Student: The target is L-threonylcarbamoyladenylate synthase from the Parcubacteria group, possibly just one domain of it: MEKTAVRILRHSGVGILPTDTIYGIVGSALSRKAVQRIYRLRRRNAKKPMIILVHGISDLEQFGVLLDKKIERKLREFWPGRTSIIFPCHAKKFSYLHRGTKTLAFRVPKPKKLRELLRVSGPLVAPSANREGMPPAKSIREARRYFGNKVDFYVDGGRIDRKPSSVLDFRGGKMKIIRK

The starting design is this 72-residue minibinder: MSDDEELALEVLTEILVRMAKAEDKEDLQWYVNLFKRFFKRMGKYLSEEERETFMRVFELLVLIRRKAFAQQ

In silico complex, binder last:
Amino acid sequence: MEKTAVRILRHSGVGILPTDTIYGIVGSALSRKAVQRIYRLRRRNAKKPMIILVHGISDLEQFGVLLDKKIERKLREFWPGRTSIIFPCHAKKFSYLHRGTKTLAFRVPKPKKLRELLRVSGPLVAPSANREGMPPAKSIREARRYFGNKVDFYVDGGRIDRKPSSVLDFRGGKMKIIRK
Amino acid sequence: MSDDEELALEVLTEILVRMAKAEDKEDLQWYVNLFKRFFKRMGKYLSEEERETFMRVFELLVLIRRKAFAQQ
């Protein structure tokens, strides 16, 4: 199942994946097609960036994020973990991700299985698995009710009833809490 | 210019600037390693002339900055 999901993700597919915070509707962050499809399936937040899950801190480099030594060390206090961190991103190449905000948010998740999946799939956008105005899916049954056959796969991780990740803004080297 | 080339130029140039401004040799080495990784990832989006120029500037900065720190 996970090998099939990874194959689909590497070919611009989208699916439902359990995370350490919520069920996510995920697709490759490196695929304009997958990202655009997820914005359509969610029907909301078209002007707001989606959080990007990465295998490790060095994966931020794919997005042109340059870390000094002090910031990289500071990130290890939060990652792996349940905190998403905002970085500047001005590149036109990534406008489909930053949506004009000139920022991207990243997280290195805690579960080893999820990090290993990310190592092979590459970075994934991972907003909550729900449609506009509806609560995040807490189980595969709820996710199937939202998305039916409109996604390419479902991975069952049981019931997940946790709040979304915290969000910090680390621009300019100062930590600012955006979402507790 | 493609979005890939634009990103490569922007990122590699910024790393060179940080190497020029490095405060000690540990800081310099951090950016030396960063340049090598980004050049390996993004150099393919540059022309052959651009790649050669970046490598020449990189090598010169490494030489000059290491020599400067060795005199401290």

Where do they meet?

Tutor: The binder's first two helices lie against a patch of target helices and loops. It includes hydrophobic Leu66 and Phe94, acidic Glu61 and Asp68, and basic Lys92 and Lys93. Every structure and binding outcome here is a computational prediction, not a measurement.

Student: Take p.Tyr31Phe. The binder's Tyr31, in helix 2, rests against target Asp68. What happens?

Tutor: This mutant underperforms in silico, so the starting design stays. Phe31 still meets Asp68, while binder Arg41 trades contact with target Gln62 for a salt bridge to Glu61. A wholly nonpolar ring may be a poorer neighbor for a carboxylate.

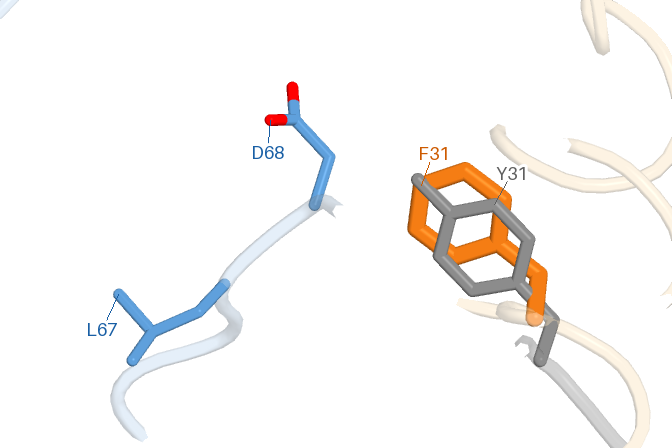
The p.Tyr31Phe substitution beside target Leu67 and Asp68, with the old side chain gray, the new one orange and target residues blue. Here and below, any dashes link polar atoms that lie close in one sampled model; the discussion ignores those that don't recur across predictions.

Student: What about p.Arg37Tyr? Arg37, also in helix 2, forms a salt bridge with target Glu61.

Tutor: The predicted effect is strongly negative, and the model cannot place the binder reliably. Tyrosine has no positive charge to offer Glu61, which probably explains the loss.

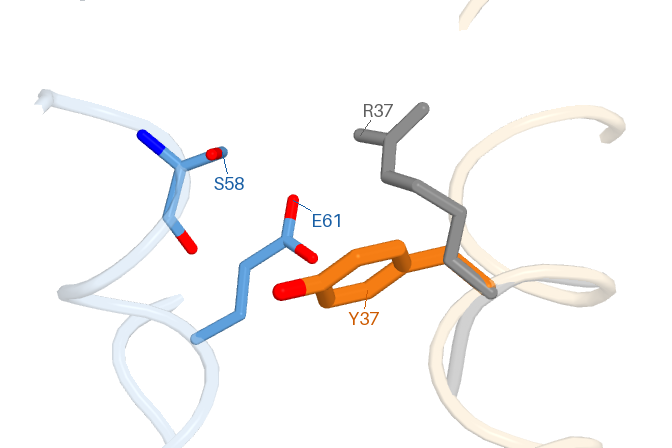
The p.Arg37Tyr mutant overlaid on the earlier pose, near target Ser58 and Glu61.

Student: In helix 1, Leu7 lies against target Phe94. How does p.Leu7Ala fare?

Tutor: It is far less likely to bind, by the model, and no dependable pose emerges. Alanine is presumably too short to keep that hydrophobic contact.

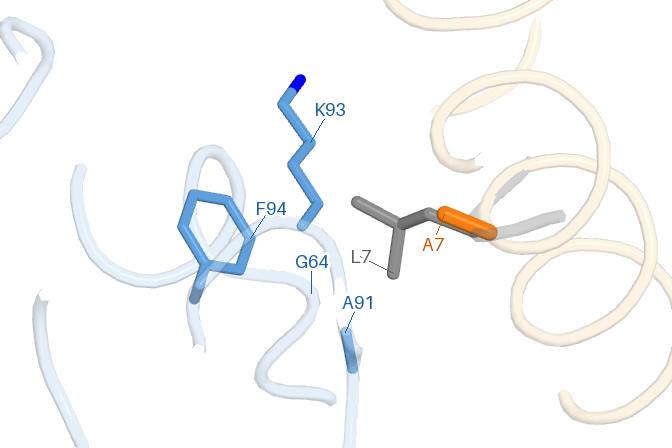
The p.Leu7Ala mutant on the earlier pose, with target Gly64, Ala91, Lys93 and Phe94.

Student: Suppose p.Trp30Tyr comes with p.Arg37Asn. Trp30, in helix 2, hydrogen-bonds to the target's Leu67 backbone and touches Asp68, Lys69 and Glu72. Arg37 pairs with Glu61.

Tutor: The pair is predicted to impair binding severely, leaving the pose uncertain. Losing the Arg37 charge could be enough, as the earlier tyrosine there suggests, so Tyr30 cannot be judged separately.

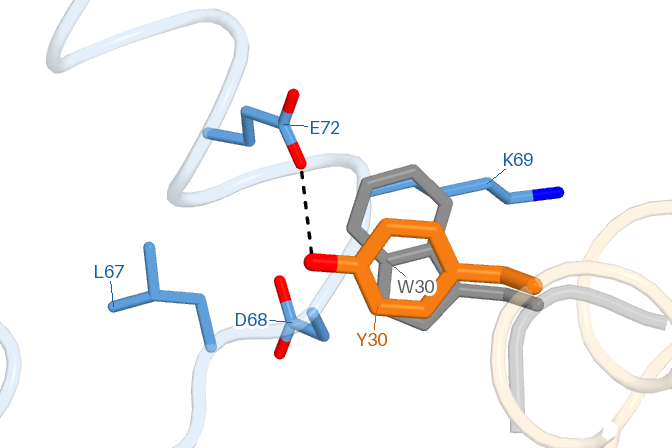
The p.Trp30Tyr substitution with target Leu67, Asp68, Lys69 and Glu72.

Student: Asp4, early in helix 1, makes a salt bridge with target Lys93. What does p.Asp4Arg do?

Tutor: The modelled interaction gets much weaker, with no trustworthy placement. A long, positive side chain facing a lysine probably brings repulsion.

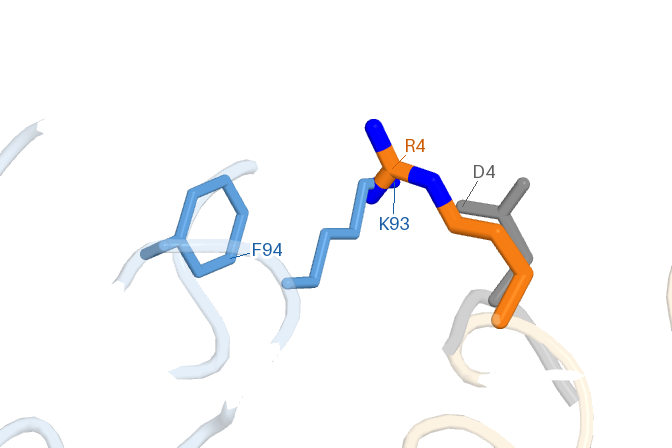
The p.Asp4Arg mutant superimposed on the earlier pose, beside target Lys93 and Phe94.

Student: And p.Asp4Pro with p.Met42Ala? Asp4 has that Lys93 bridge, and Met42, in helix 2, only grazes target Glu61.

Tutor: This mutant underperforms badly in silico and finds no convincing pose. Proline offers the lysine no polar partner and could disturb the helix, while alanine might loosen the binder's own packing. Either could be responsible.

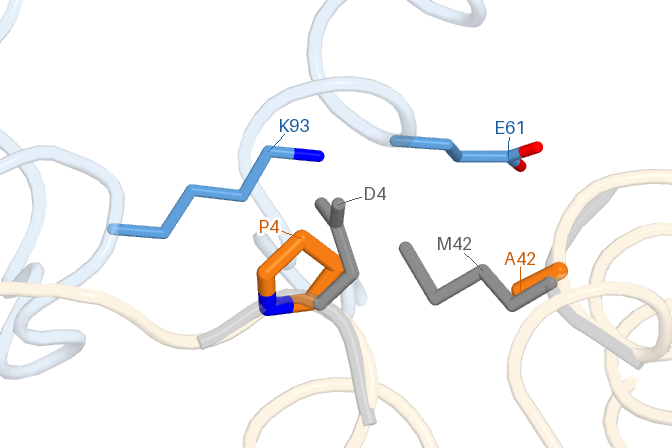
The p.Asp4Pro and p.Met42Ala mutant on the earlier pose, with target Glu61 and Lys93.

Student: Consider p.Asp3Asn with p.Arg18Gly, both in helix 1. Asp3 sits against target Lys92 and Lys93, and Arg18 against Leu66.

Tutor: By the model, binding becomes much less likely, and the binder's position is unresolved. Glycine strips a side chain from beside Leu66 and tends to destabilize helices. Asparagine also removes a charge near the lysines, so the cause is not isolated.

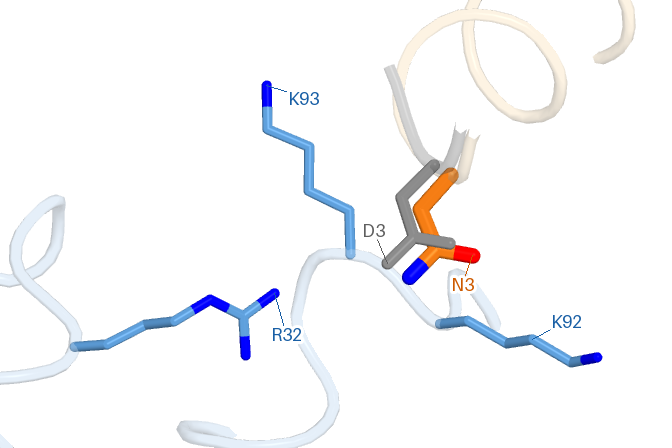
The p.Asp3Asn substitution, overlaid on the earlier pose, near target Arg32, Lys92 and Lys93.

Student: What comes of p.Leu7Phe with p.Leu34Gln? Leu7 touches target Phe94, and Leu34, in helix 2, touches Leu66.

Tutor: The mutant outperforms the start in silico and becomes the best design so far. Phe7 reaches target Gln62, Phe63, Gly64, Ala91, Lys93 and Phe94. Gln34 keeps the Leu66 contact and adds a hydrogen bond to the Leu67 backbone. Elsewhere, binder Arg41 hydrogen-bonds to Gln62, while binder Phe38 leaves Glu61 and Leu66. The ring seems to fill a hollow and the amide to satisfy exposed backbone, but neither can take sole credit.

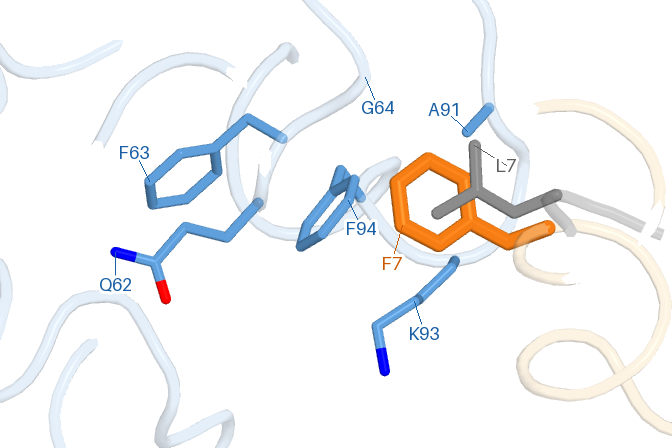
The p.Leu7Phe substitution among target Gln62, Phe63, Gly64, Ala91, Lys93 and Phe94.

Student: With Phe7 and Gln34 carried forward, how about p.Glu14Gln? Glu14, in helix 1, leans on target Leu66.

Tutor: The predicted effect is neutral, and the substitution is not kept. Gln14 touches Leu66 too, suggesting that this contact does not depend on charge.

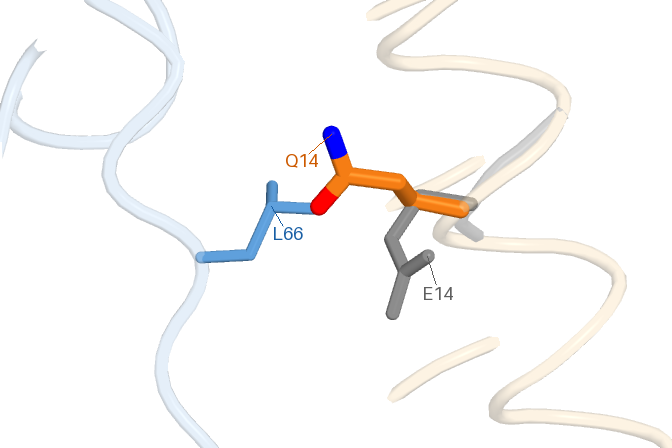
The p.Glu14Gln substitution next to target Leu66.

Student: Now p.Asp3Leu with p.Arg18Gln. Asp3 adjoins target Lys92 and Lys93, and in this design Arg18 both touches Leu66 and hydrogen-bonds to its backbone.

Tutor: Together they are predicted to impair binding greatly. Leu3 still meets both lysines, but Gln18 makes no lasting contact. Binder Arg41 also loses its bond to Gln62, though binder Glu6 gains a salt bridge with Lys92. Glutamine may be too short to replace Arg18, although Leu3 could contribute.

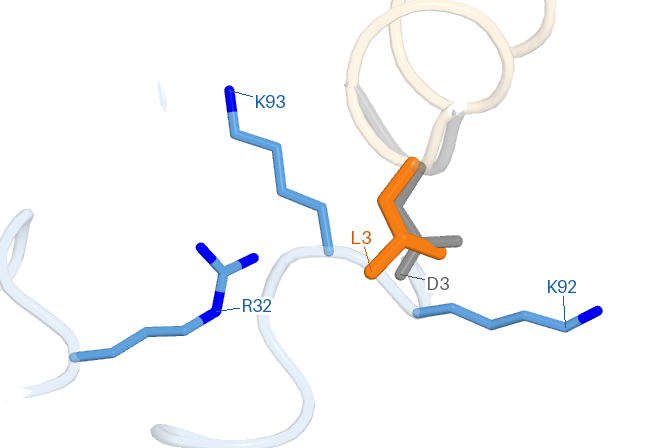
The p.Asp3Leu substitution near target Arg32, Lys92 and Lys93.

Student: Gln34 touches target Leu66 and bonds to the Leu67 backbone. What does the model make of p.Gln34Trp?

Tutor: The modelled interaction weakens sharply. Trp34 contacts Glu61 and Leu66, but the backbone bond is gone. Binder Val11 and Ile15 come away from Leu66, and Phe7 from Gln62, so the bulky ring may be wedging helix 1 off the target.

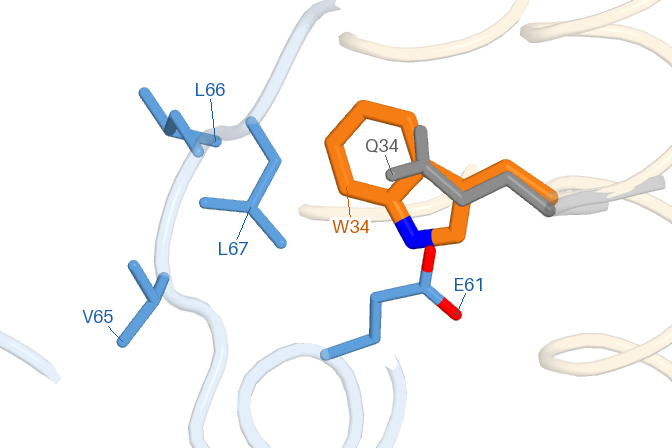
The p.Gln34Trp substitution with target Glu61, Val65, Leu66 and Leu67.

Student: How about p.Asp3Gln with p.Tyr31Asn? Asp3 lies by the target's lysine pair, and Tyr31 now only brushes Leu67 and Asp68.

Tutor: It performs about equally in silico, so neither substitution is retained. Gln3 keeps both lysine contacts and hydrogen-bonds to target Arg32, while Asn31 has no consistent partner. Neither original residue looks essential here, though a gain could mask a loss. This also points toward Arg18 in the earlier pairs that changed Asp3.

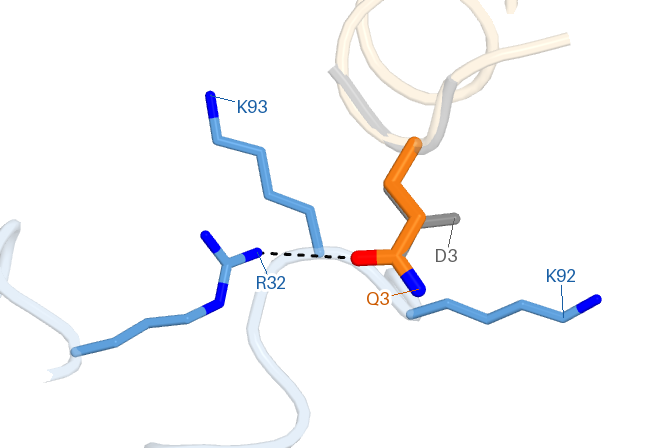
The p.Asp3Gln substitution beside target Arg32, Lys92 and Lys93.

Student: Take p.Trp30His. Trp30 bonds to the target's Leu67 backbone and lies against Leu67, Asp68, Lys69 and Glu72.

Tutor: This is predicted to improve binding, making it the best design so far. His30 preserves the backbone bond and the contacts with Asp68, Lys69 and Glu72, but no longer packs against Leu67, and Gln34 slips off Leu66. The contacts don't explain the gain. Perhaps a smaller, more polar ring suits these charged surroundings.

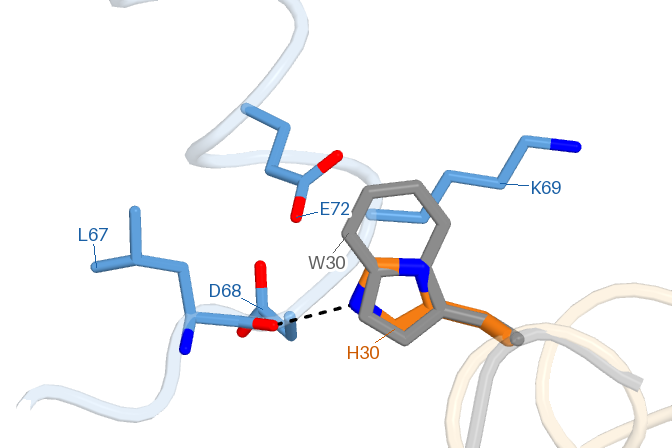
The p.Trp30His substitution with target Leu67, Asp68, Lys69 and Glu72.

Student: With His30 in place, what about p.Phe7Asp and p.Gln34Asn together? Phe7 occupies the hollow by target Phe63 and Phe94, while Gln34 touches Glu61 and bonds to the Leu67 backbone.

Tutor: The predicted effect is heavily negative, and no reliable complex forms. Aspartate would put a charge in a largely nonpolar spot, and asparagine may fall short of the backbone. Their shares cannot be separated.

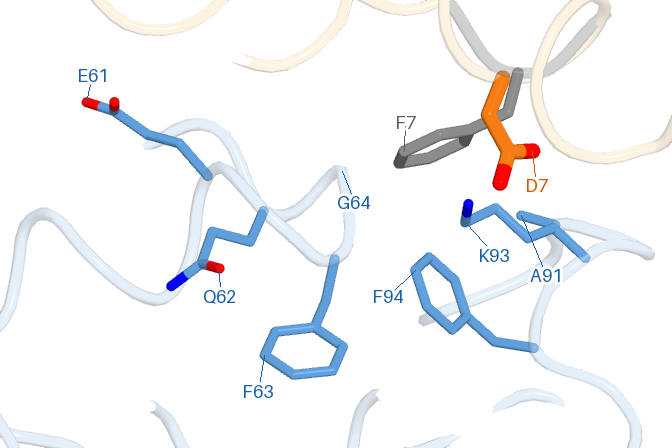
The p.Phe7Asp substitution, superimposed on the earlier pose, near target Phe63, Gly64, Ala91 and Phe94.

Student: And p.Asp4Ser with p.Gln71Ala? Asp4 pairs with target Lys93, whereas Gln71, in helix 3, has no stable contact with the target.

Tutor: The modelled interaction is essentially unchanged, and the best design so far stands. Ser4 touches Lys93 and hydrogen-bonds to it, apparently standing in for the salt bridge. Ala71 stays out of the interface.

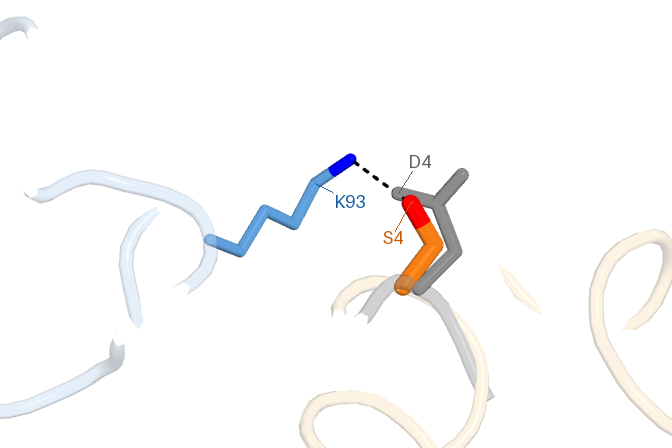
The p.Asp4Ser substitution from the double mutant, beside target Lys93.

Student: What if p.Asp4Ser alone replaces that bridging aspartate?

Tutor: It is about as likely to bind, by the model, and is not adopted. Ser4 again hydrogen-bonds to Lys93. A small polar partner seems sufficient, and the Gln71 change evidently mattered little.

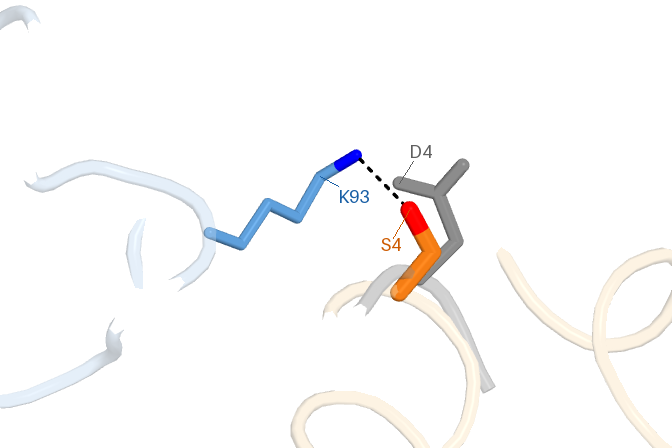
The lone p.Asp4Ser substitution beside target Lys93.

Student: Consider p.Asp4Glu with p.Phe7Gly. Asp4 bridges to target Lys93, and Phe7 sits in its hollow beside Phe94.

Tutor: That mutant underperforms by a wide margin in silico. Glu4 and Gly7 each merely skim Lys93. Binder Asp3 loses Lys92 and Arg41 its bond to Gln62, while new contacts, Arg37 with target Ser58 and Arg41 with Asp59, don't compensate. The emptied hollow is the likelier cause, given the alanine result, but Glu4 may share the blame.

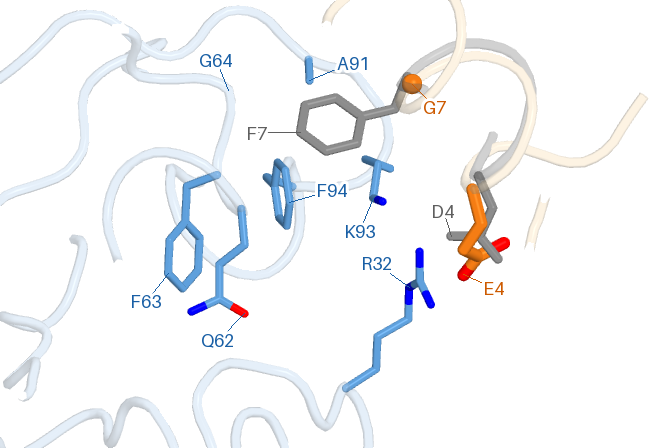
The p.Phe7Gly and p.Asp4Glu substitutions with target Arg32, Phe63, Lys93 and Phe94.

Student: Which design is best overall?

Tutor: The one carrying p.Leu7Phe, p.Trp30His and p.Leu34Gln. It far outperforms the start in silico, and its interface is confidently predicted: MSDDEEFALEVLTEILVRMAKAEDKEDLQHYVNQFKRFFKRMGKYLSEEERETFMRVFELLVLIRRKAFAQQ

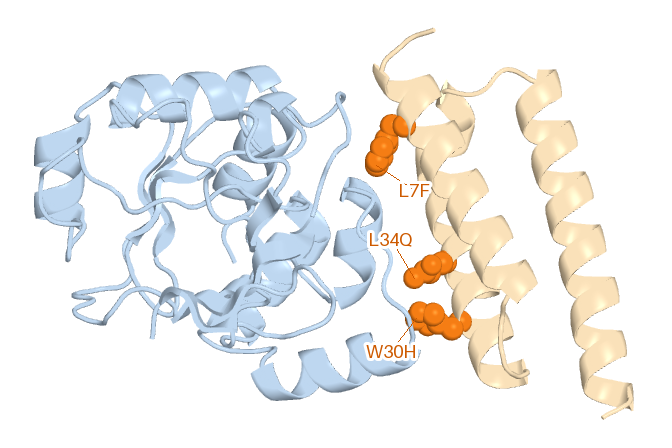
The final complex, with the target pale blue, the binder pale orange and the side chains that differ from the start as orange spheres.

Student: So what does this target want from a binder?

Tutor: The predictions favor a large hydrophobic side chain at binder position 7, with phenylalanine filling the hollow by target Phe63 and Phe94. They also favor hydrogen bonds to exposed target backbone, from His30 and Gln34 to Leu67 and from Arg18 to Leu66, although the substitutions to Phe7 and Gln34 and those at Arg18 were only seen in pairs. Binder Val11, Glu14 and Ile15 cover Leu66. Position 37 appears to need a positive charge for target Glu61, with binder Arg41 bonding to Gln62 nearby.

The edges look more forgiving: position 4 accepts aspartate or serine opposite target Lys93, and position 14 accepts glutamine. The predictions argue against a tiny or charged residue at 7, arginine at 4, tryptophan at 34, phenylalanine at 31, and giving up Arg37 or, probably, Arg18.